# Supplementary Note: Stepwise Mutation of a Nanobody Against a Cupin Type-2 Domain Protein

## Target, site and starting design

The target was a cupin type-2 domain-containing protein, possibly shown here as a single domain of a longer chain. Cupins are small β-barrel proteins.

The site considered lies on neighboring β-strands and the loops beside them. Ile64, Ile66, Phe71, Val73, Ile79 and Val81 give it a hydrophobic character, while Asp67, Glu69, Asp77, Lys70, Lys72 and Lys85 add charges of both signs. Thr80 is polar, and Pro82 sits in a loop. A binder for this surface therefore has to combine greasy contact with well-placed polar groups.

Target sequence: MNIGEYKQLASLIRDTDVYKVYDLTQLNQLNVSLTELHIHKSTSGHAHDAADEVYFFIDGVGTIEIDGEKFKVKPGDMITVPGGKFHKVYNEGDKDLNFWTVFEKYEGRGK

The binder was a nanobody, a single antibody domain whose three variable loops (CDR1, CDR2 and CDR3) usually make most of the contact. Residues are numbered sequentially along the chain shown, not by an antibody numbering scheme.

Starting nanobody sequence: DVQLQASGGGSVQAGGSLRLSCVASQNLNIFYILGWYRQVPGSQRERVALILDTLTNYAGSVEGRFTISRDNAKNSIYLQMNNLKPEDSAVYYCRAEGDRKYWGQGTQVTVSS

Predicted starting complex, target first:
């Protein structure tokens, strides 16, 4: 399944001046999300209870912050984030920062 | 429980090199962040270098001179310190973050001018 096919199957759960977020929720234990983070924007940042998350960066460059520590990210990078850790993604580049996430289902997703 | 054992400190002349080692009592794959901090008397511990998976982060004062690395087969992380300066003199601590934060015992680095 390519990104275009994914967007046809997934639900567009957020479409704001910050980002577009497409969720695929057909699995029992995991969510898959595609995020297109707009230029000079950042995610809101949270620590979710016990939800492990893996990031796969596709296109663009930026920074991921995990518990106050910042790491530059580029296409092809994979980052693990244990449940309960604060994390925030910043697009500091000159185009959308695109990334997949796979994460455990948790209460309150999509609010 | 987790224990971290740091070693490799010592005295060197300015411009010299040292390699610090830190051995964990557990497989490194249980930690999401590994790193080195340093402290001079009367100051807070300051970040020197971190590893998150394969990504690295360095304090600006050491970038280009220090290299952090890991060897999962030996449950070890390393800090290669090149072109050492007197201001690098400190007690160096390894750190691992997993279920909680773990610190090694310090190892003294002394750089003479």
């Amino acid at each position: 399944m390519n990104i275009g096919e994914y967007k046809q199957l997934a639900s567009l759960i957020r479409d704001t001046d910050v980002y577009k977020v497409y969720d695929l929720t057909q699995l029992n234990q995991l969510n898959v999300s595609l995020t297109e983070l707009h230029i000079h924007k950042s995610t809101s940042g949270h620590a979710h209870d016990a939800a492990d998350e893996v990031y796969f960066f596709i296109d663009g460059v930026g920074t991921i912050e995990i518990d106050g520590e910042k790491f530059k990210v580029k296409p092809g990078d994979m980052i693990t984030v244990p449940g309960g850790k604060f994390h925030k993604v910043y697009n500091e580049g000159d185009k959308d920062l695109n990334f997949w996430t796979v994460f455990e289902k948790y209460e309150g997703r999509g609010k | 429980d987790v224990q971290l054992q740091a070693s490799g400190g010592g005295s060197v002349q300015a411009g010299g090199s040292l390699r610090l080692s830190c051995v964990a009592s557990q497989n490194l794959n249980i930690f999401y962040i590994l790193g080195w901090y340093r402290q001079v008397p009367g100051s807070q511990r300051e970040r020197v270098a971190l590893i998150l998976d394969t990504l690295t982060n360095y304090a600006g004062s050491v970038e280009g001179r220090f290299t952090i690395s890991r060897d999962n087969a030996k449950n070890s992380i390393y800090l290669q310190m090149n072109n050492l300066k007197p201001e690098d003199s400190a007690v160096y601590y390894c750190r691992a973050e997993g279920d909680r934060k773990y610190w090694g015992q310090g190892t003294q680095v002394t750089v003479s001018s």

None of these nanobodies was made or tested in a laboratory; the structures are computed models, and every effect on binding is a prediction. The starting design could not be placed on the target reliably, so its residues had no dependable contacts. Each variant was compared with the baseline, meaning the best design up to that point, and its mutations were kept only if predicted binding improved.

## Y32F + L52N

Tyr32 lies in CDR1 and Leu52 in CDR2. Neither had a dependable contact in the starting model. Y32F removed a hydroxyl but kept the aromatic ring, whereas L52N replaced a hydrophobic side chain with a polar amide.

Predicted affinity decreased, and the baseline was unchanged. The variant could not be placed reliably either, so no contacts explain the result. Losing hydrophobic character at position 52 may have contributed, but the two mutations were not separated.

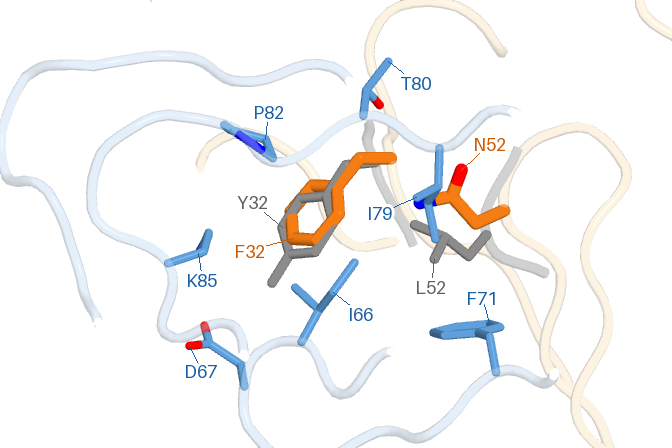
Close-up of Y32F + L52N, with the old side chains in gray, the new ones in orange and target residues, including Ile66, Phe71 and Ile79, in blue. Only one of the repeated predictions is pictured each time, with dashes for its possible hydrogen bonds; only those that persist from model to model count as bonds in the text.

## L28I

Leu28, in CDR1, had no assignable partner in the baseline. L28I kept the side chain hydrophobic and the same size, but moved its branch closer to the backbone.

Predicted binding was weaker than for the baseline, which was retained. With no trustworthy placement before or after the mutation, the models offer no explanation for the loss.

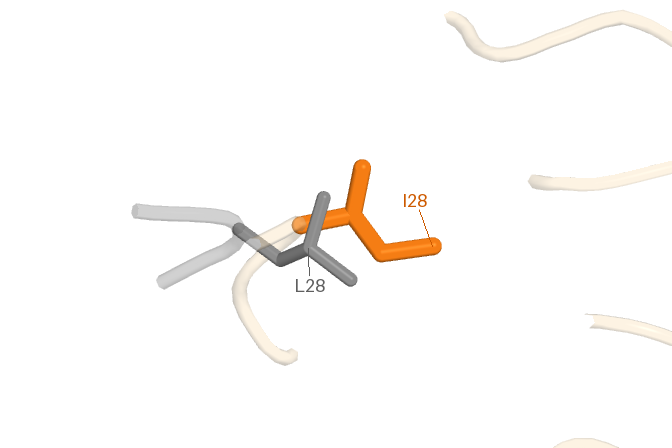
Close-up of L28I, with no target residue near enough to be drawn.

## L50I + L52Y

Both positions are in CDR2, and what either leucine touched in the baseline was unknown. L50I was a subtle change of shape. L52Y was larger, bringing in an aromatic ring with a polar hydroxyl.

The pair was expected to reduce affinity and was not adopted. The new side chains had no dependable contacts, so the loss cannot be assigned to either mutation or traced to a particular interaction.

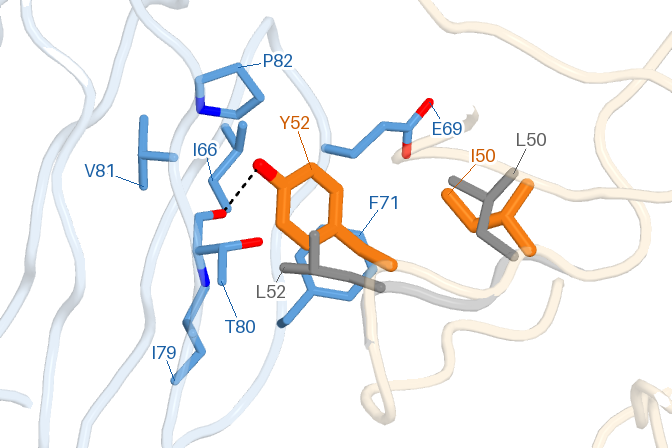
Close-up of L50I + L52Y, with target residues including Ile66, Glu69, Phe71 and Ile79.

## L52W + L55E

This variant returned to Leu52 and added Leu55, also in CDR2. Neither had a defined role in the baseline model. L52W introduced a very large aromatic side chain, and L55E exchanged a hydrophobic group for a negative charge.

Predicted affinity was lower, so both leucines stayed. The placement was again unreliable. A buried or partly buried negative charge at position 55 would be a plausible cost, although the tryptophan could equally have been responsible.

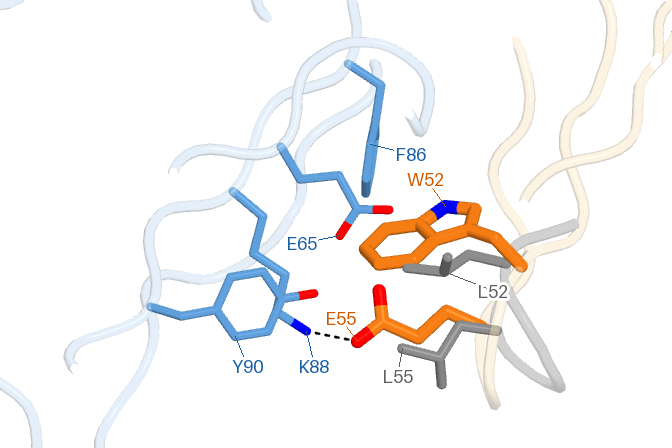
Close-up of L52W + L55E, with the old binder laid onto the new pose and Glu65, Phe86, Lys88 and Tyr90 of the target drawn.

## L50F + T56I

Leu50 and Thr56 are both CDR2 residues, and neither could be matched to a target residue in the baseline. L50F enlarged a hydrophobic side chain and made it aromatic. T56I removed a hydroxyl and made the position fully hydrophobic.

The combination was predicted to bind less well than the baseline, which was kept. The uncertain model does not show whether the larger ring, the lost hydroxyl or both mattered.

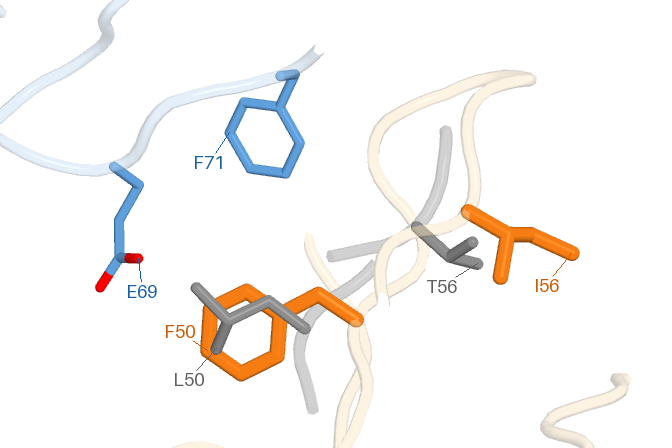
Close-up of L50F + T56I, with target residues Glu69 and Phe71.

## L55I

Here Leu55 was changed alone. Its partners in the baseline were still undefined. Isoleucine has the same size and a similar hydrophobic character, but branches nearer the backbone.

Even this conservative mutation was expected to reduce affinity, and Leu55 remained. The difference in side-chain shape is a possible cause, but no dependable contacts were available to support it.

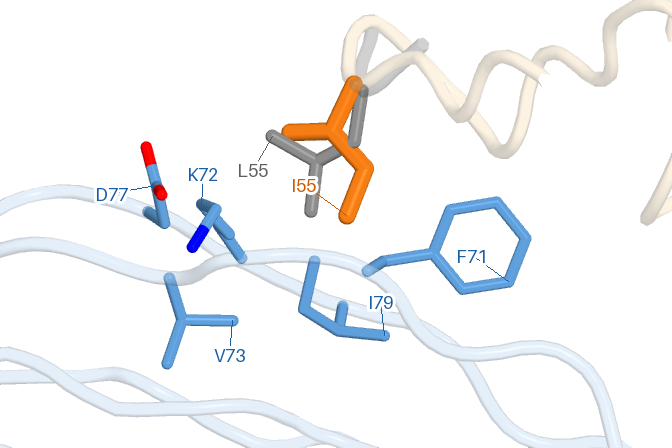
Close-up of L55I, with target residues including Phe71, Val73, Asp77 and Ile79.

## L52R

Leu52 had no dependable contact to lose in the baseline model. L52R put a long, positively charged side chain at this CDR2 position.

Predicted binding was weaker, and the leucine was retained. The arginine had no identifiable partner. One inference is that a charge is poorly suited to the hydrophobic part of the site, though the uncertain placement leaves this open.

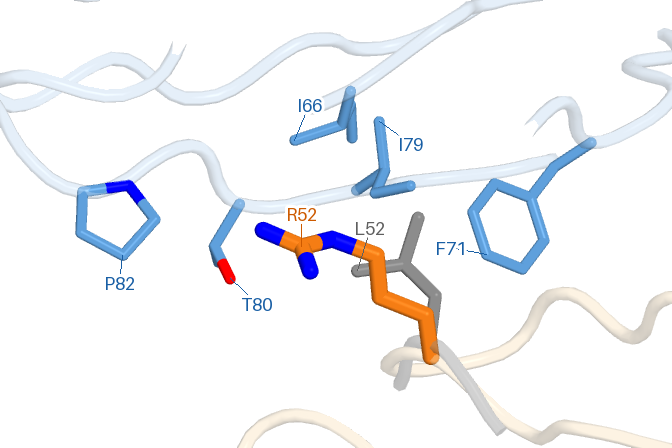
Close-up of L52R, with target residues including Ile66, Phe71, Ile79 and Thr80.

## L55Y

Leu55 still had no clear partner in the baseline. L55Y replaced it with a bulkier aromatic residue that carries a hydroxyl.

Predicted affinity decreased once more, leaving the baseline as it was. The added size may have been hard to accommodate, but the model gave no reliable contacts with which to check that idea.

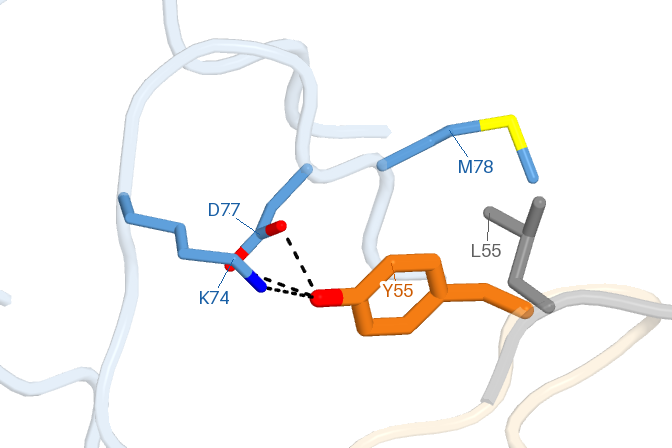
Close-up of L55Y, with the old binder laid onto the new pose and Lys74, Asp77 and Met78 of the target drawn.

## Y32L + N57D

Tyr32 in CDR1 and Asn57 in CDR2 were changed together, neither having a known contact in the baseline. Y32L removed both the ring and its hydroxyl. N57D kept the side chain nearly the same size but gave it a negative charge.

The pair was predicted to lower affinity, and neither mutation was kept. Its binding position remained uncertain, and the separate effects of the lost aromatic group and the new charge cannot be told apart.

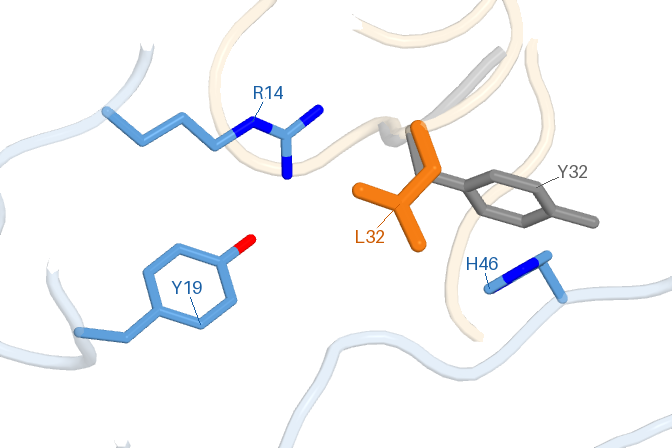
Close-up of Y32L from the Y32L + N57D variant, with the old binder laid onto the new pose and Arg14, Tyr19 and His46 of the target drawn.

## D53N + T54H

Asp53 and Thr54 are adjacent in CDR2 and had no dependable contacts in the baseline. D53N removed a negative charge while preserving a similar size and polarity. T54H replaced a small polar residue with a larger aromatic one.

Predicted affinity increased, so both mutations were carried forward. The nanobody could now be placed on the site, where Asn53 formed a hydrogen bond with Thr80 of the target. His54 had no lasting contact at this stage. The neutral amide at position 53 may have suited this polar neighbor, but the share of each mutation is unknown.

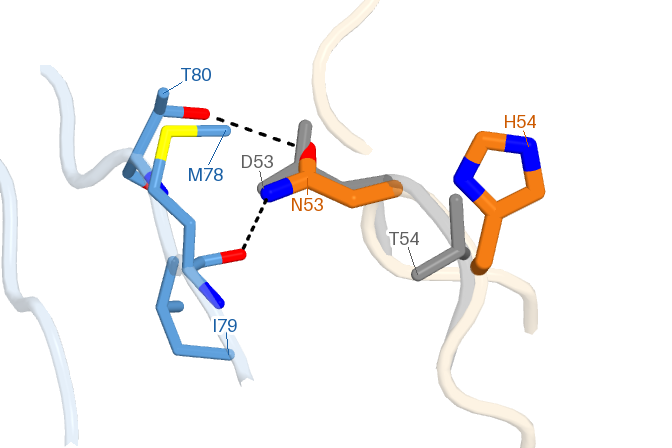
Close-up of D53N + T54H, with target residues Met78, Ile79 and Thr80.

## L55G + N57D

The new baseline gave both of these CDR2 residues visible roles. Leu55 lay against Phe71 and Ile79 of the target. The side chain of Asn57 formed a hydrogen bond to the backbone of Lys70 and also rested against Phe71. L55G removed a hydrophobic side chain entirely, and N57D introduced a negative charge.

Predicted binding was much weaker, and the baseline was preserved. The variant no longer had a reliable placement. Loss of the hydrophobic contact made by Leu55 is a reasonable partial explanation, but N57D may also have contributed.

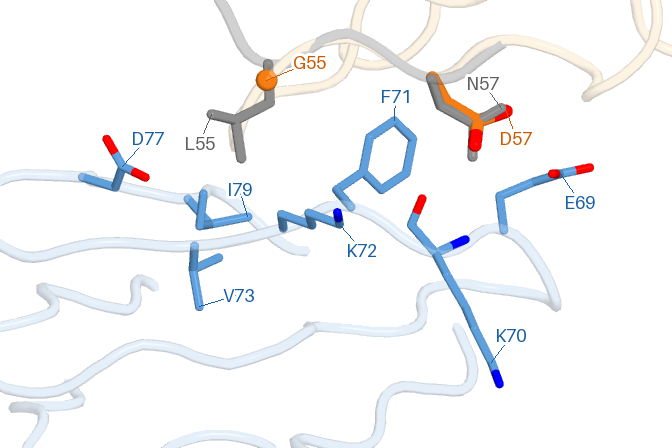
Close-up of L55G + N57D, with the variant laid onto the earlier design's pose and target residues including Lys70, Phe71 and Ile79.

## L52F

In the baseline, Leu52 sat in a hydrophobic patch formed by Ile66, Phe71 and Ile79 of the target. L52F kept the side chain hydrophobic but made it larger and aromatic.

This mutation was expected to enhance affinity by a large margin, and it was carried forward. Phe52 met the same three residues. Elsewhere, Tyr32 gained contact with Ile66 and Asn53 with Ile79, while a salt bridge between the nanobody's Glu97 and the target's Lys85 disappeared. The larger hydrophobic surface of phenylalanine probably suited the patch well enough to outweigh that loss.

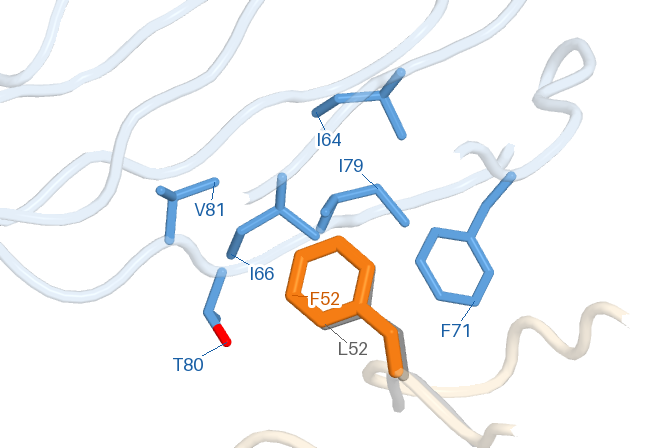
Close-up of L52F, with target residues including Ile64, Ile66, Phe71 and Ile79.

## G98R

Gly98 is in CDR3 and had no lasting contact with the target in the updated baseline. G98R added a long, positively charged side chain.

Predicted affinity was essentially unchanged, so the glycine was kept. Arg98 came only marginally into contact with Lys85 of the target. Both side chains are positively charged, which may explain why the extra reach brought no predicted benefit.

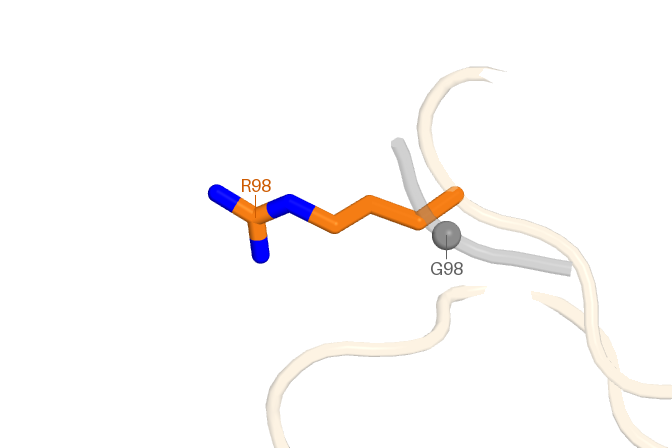
Close-up of G98R, with no target residue near enough to be drawn.

## N57L

Asn57 still used its side chain to hydrogen-bond to the Lys70 backbone while resting against Phe71. N57L kept a similar size but removed the polar amide.

A large drop in affinity was predicted, and the asparagine stayed. The variant could not be placed reliably. Leucine's side chain cannot form the hydrogen bond that asparagine made, and this is the likeliest reason for the loss.

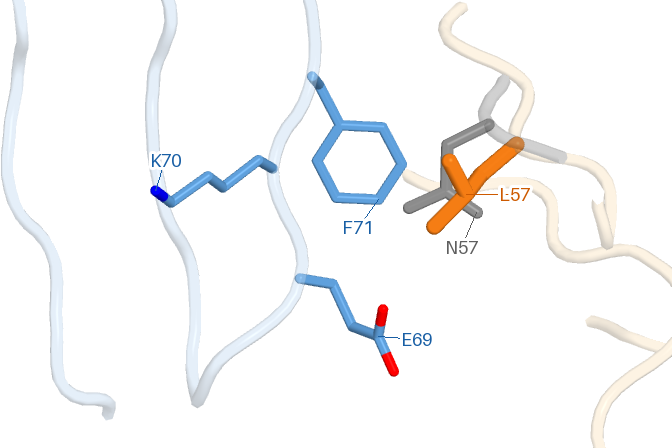
Close-up of N57L, with target residues Glu69, Lys70 and Phe71.

## L50T + N57F

Leu50 contacted Glu69 and Phe71 of the target in the baseline, and Asn57 had the Lys70 and Phe71 interactions already described. L50T made the first position smaller and more polar. N57F replaced the second residue's amide with a hydrophobic ring.

Predicted affinity was far lower, and neither mutation was accepted. The placement again became unreliable. Loss of the polar group at position 57 may have contributed, but the cost of L50T was not isolated.

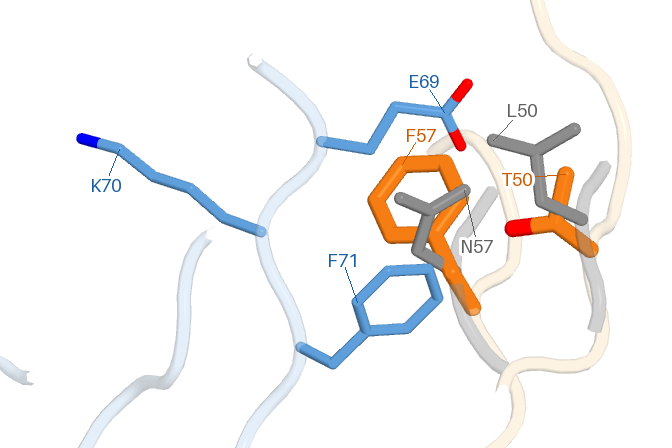
Close-up of L50T + N57F, with target residues Glu69, Lys70 and Phe71.

## L55I on the D53N + T54H + L52F baseline

The earlier Leu55 mutation was repeated in a baseline where the residue had a visible role, contacting Phe71 and Ile79 of the target. L55I again preserved size and hydrophobicity while changing the shape.

The mutation was expected to reduce affinity severely, and it was rejected. No dependable contacts remained in the model. Since polarity barely changed, the different branching of isoleucine is the more likely cause.

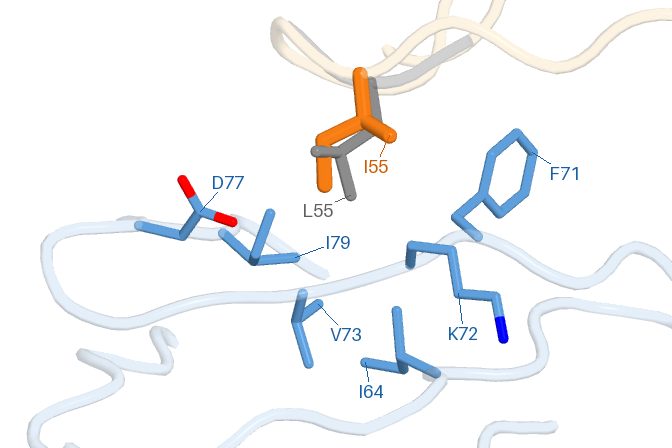
Close-up of L55I in the later baseline, with target residues including Ile64, Phe71, Asp77 and Ile79.

## H54R

His54 had by now acquired a role: it formed a hydrogen bond with Asp77 of the target and lay against the same residue. H54R substituted a longer side chain with a full positive charge.

Predicted binding was much weaker, so His54 was retained. Arg54 kept no lasting contact with the target. Its charge should in principle have suited Asp77, so charge alone does not account for the loss, and the contacts do not show why the arginine failed to engage.

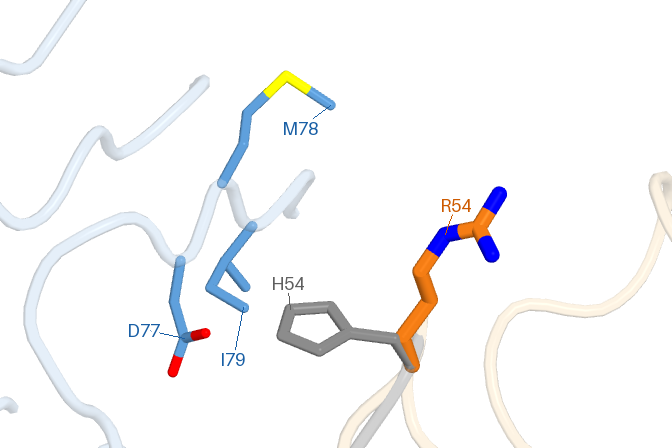
Close-up of H54R, with target residues Asp77, Met78 and Ile79.

## E97T

Glu97 is in CDR3. It had lost its salt bridge to Lys85 when L52F was introduced, and had no lasting contact in the baseline. E97T replaced this negatively charged side chain with a smaller, neutral, polar one.

Predicted affinity was higher, and the mutation was carried forward. Thr97 made only a marginal contact with Asp67 of the target, but Tyr32 now also touched Asp67, and Phe52 extended its contact to Ile64. Removing a negative charge near the acidic Asp67 may have relieved some repulsion.

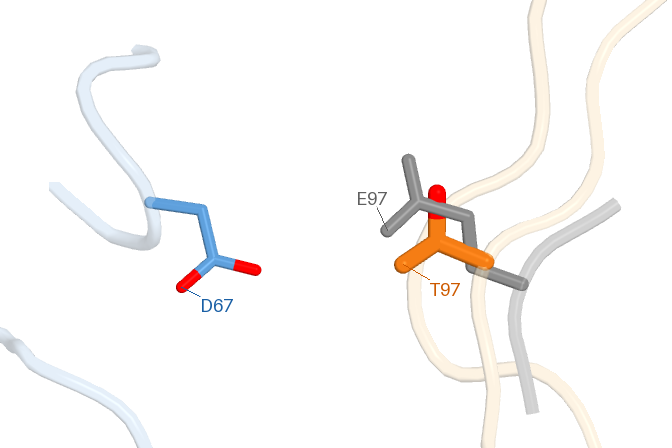
Close-up of E97T, with target residue Asp67.

## N57S

Asn57 continued to hydrogen-bond through its side chain to the Lys70 backbone and to rest against Phe71. N57S retained a polar side chain, but a shorter one.

Predicted affinity decreased, and the asparagine was kept. Ser57 preserved both the hydrogen bond and the Phe71 contact, so the listed interactions do not explain the result. The smaller side chain may simply have filled the space less well.

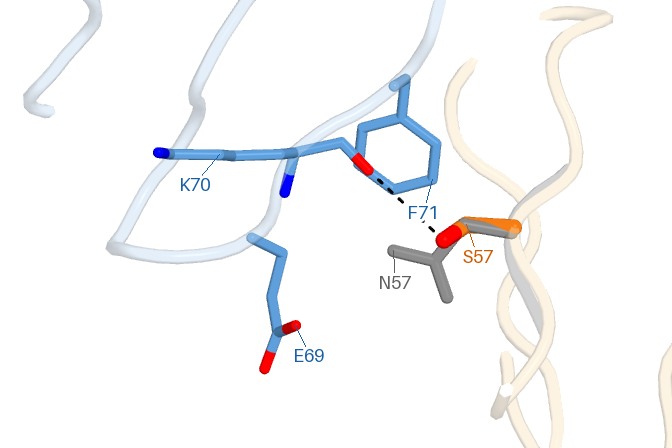
Close-up of N57S, with target residues Glu69, Lys70 and Phe71.

## Final design

The best design combined D53N + T54H + L52F + E97T. Its predicted affinity was far higher than that of the starting nanobody, though confidence in the modelled interface was only moderate.

Final nanobody sequence: DVQLQASGGGSVQAGGSLRLSCVASQNLNIFYILGWYRQVPGSQRERVALIFNHLTNYAGSVEGRFTISRDNAKNSIYLQMNNLKPEDSAVYYCRATGDRKYWGQGTQVTVSS

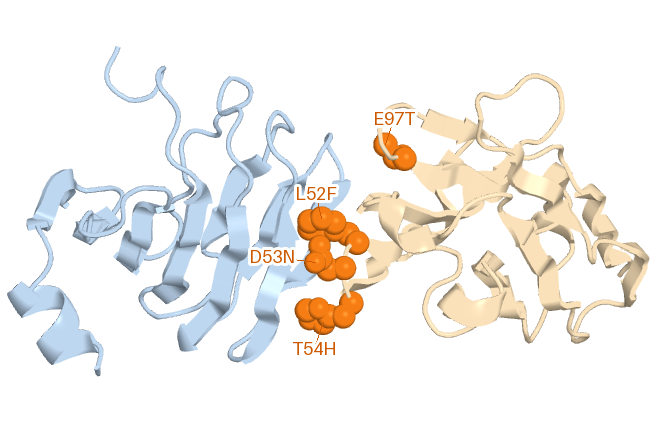
The whole final complex, with the target in pale blue, the nanobody in pale orange and the side chains that differ from the start shown as orange spheres.

## What this target wants from a binder

The predictions favor a CDR2 that combines hydrophobic side chains with a few specific polar ones. At its center, position 52 favored phenylalanine, which contacted Ile64, Ile66, Phe71 and Ile79 in the final model. Arginine was unfavorable there. Asparagine, tyrosine and tryptophan also appeared in weaker variants, but always beside another mutation and before the nanobody could be placed reliably.

Position 55 favored leucine, set against Phe71 and Ile79. Isoleucine lost predicted affinity in two baselines, and tyrosine lost it in one, so shape seems to matter as well as hydrophobicity. Glycine and glutamate were tried only in combinations. Leu50, which contacted Glu69 and Phe71, is also best kept, but with less certainty because each of its replacements was paired with another mutation.

The polar positions were equally selective. Asn57 suited the Lys70 backbone and Phe71: leucine was strongly unfavorable, and even serine, which kept both contacts, was weaker. Asn53 hydrogen-bonded to both the side chain and the backbone of Thr80, and His54 engaged Asp77. The first gain came from D53N and T54H together, so their individual contributions remain unknown, but later replacement of His54 by arginine was clearly unfavorable.

Outside CDR2, Tyr32 is worth keeping for its contacts with Ile66, Asp67, Pro82 and Lys85, although it was never tested alone. Arg47, a framework residue, formed a salt bridge with Glu69 and was not varied. At position 97, a small neutral threonine was favored over glutamate, while a positive charge at position 98 brought no gain.

In short, the predictions favor filling the patch around Phe71 and Ile79 with well-shaped hydrophobic side chains and keeping the polar contacts at its edges. They advise against placing a charge at position 52, removing the amide at position 57, or assuming that a similar residue will fit equally well.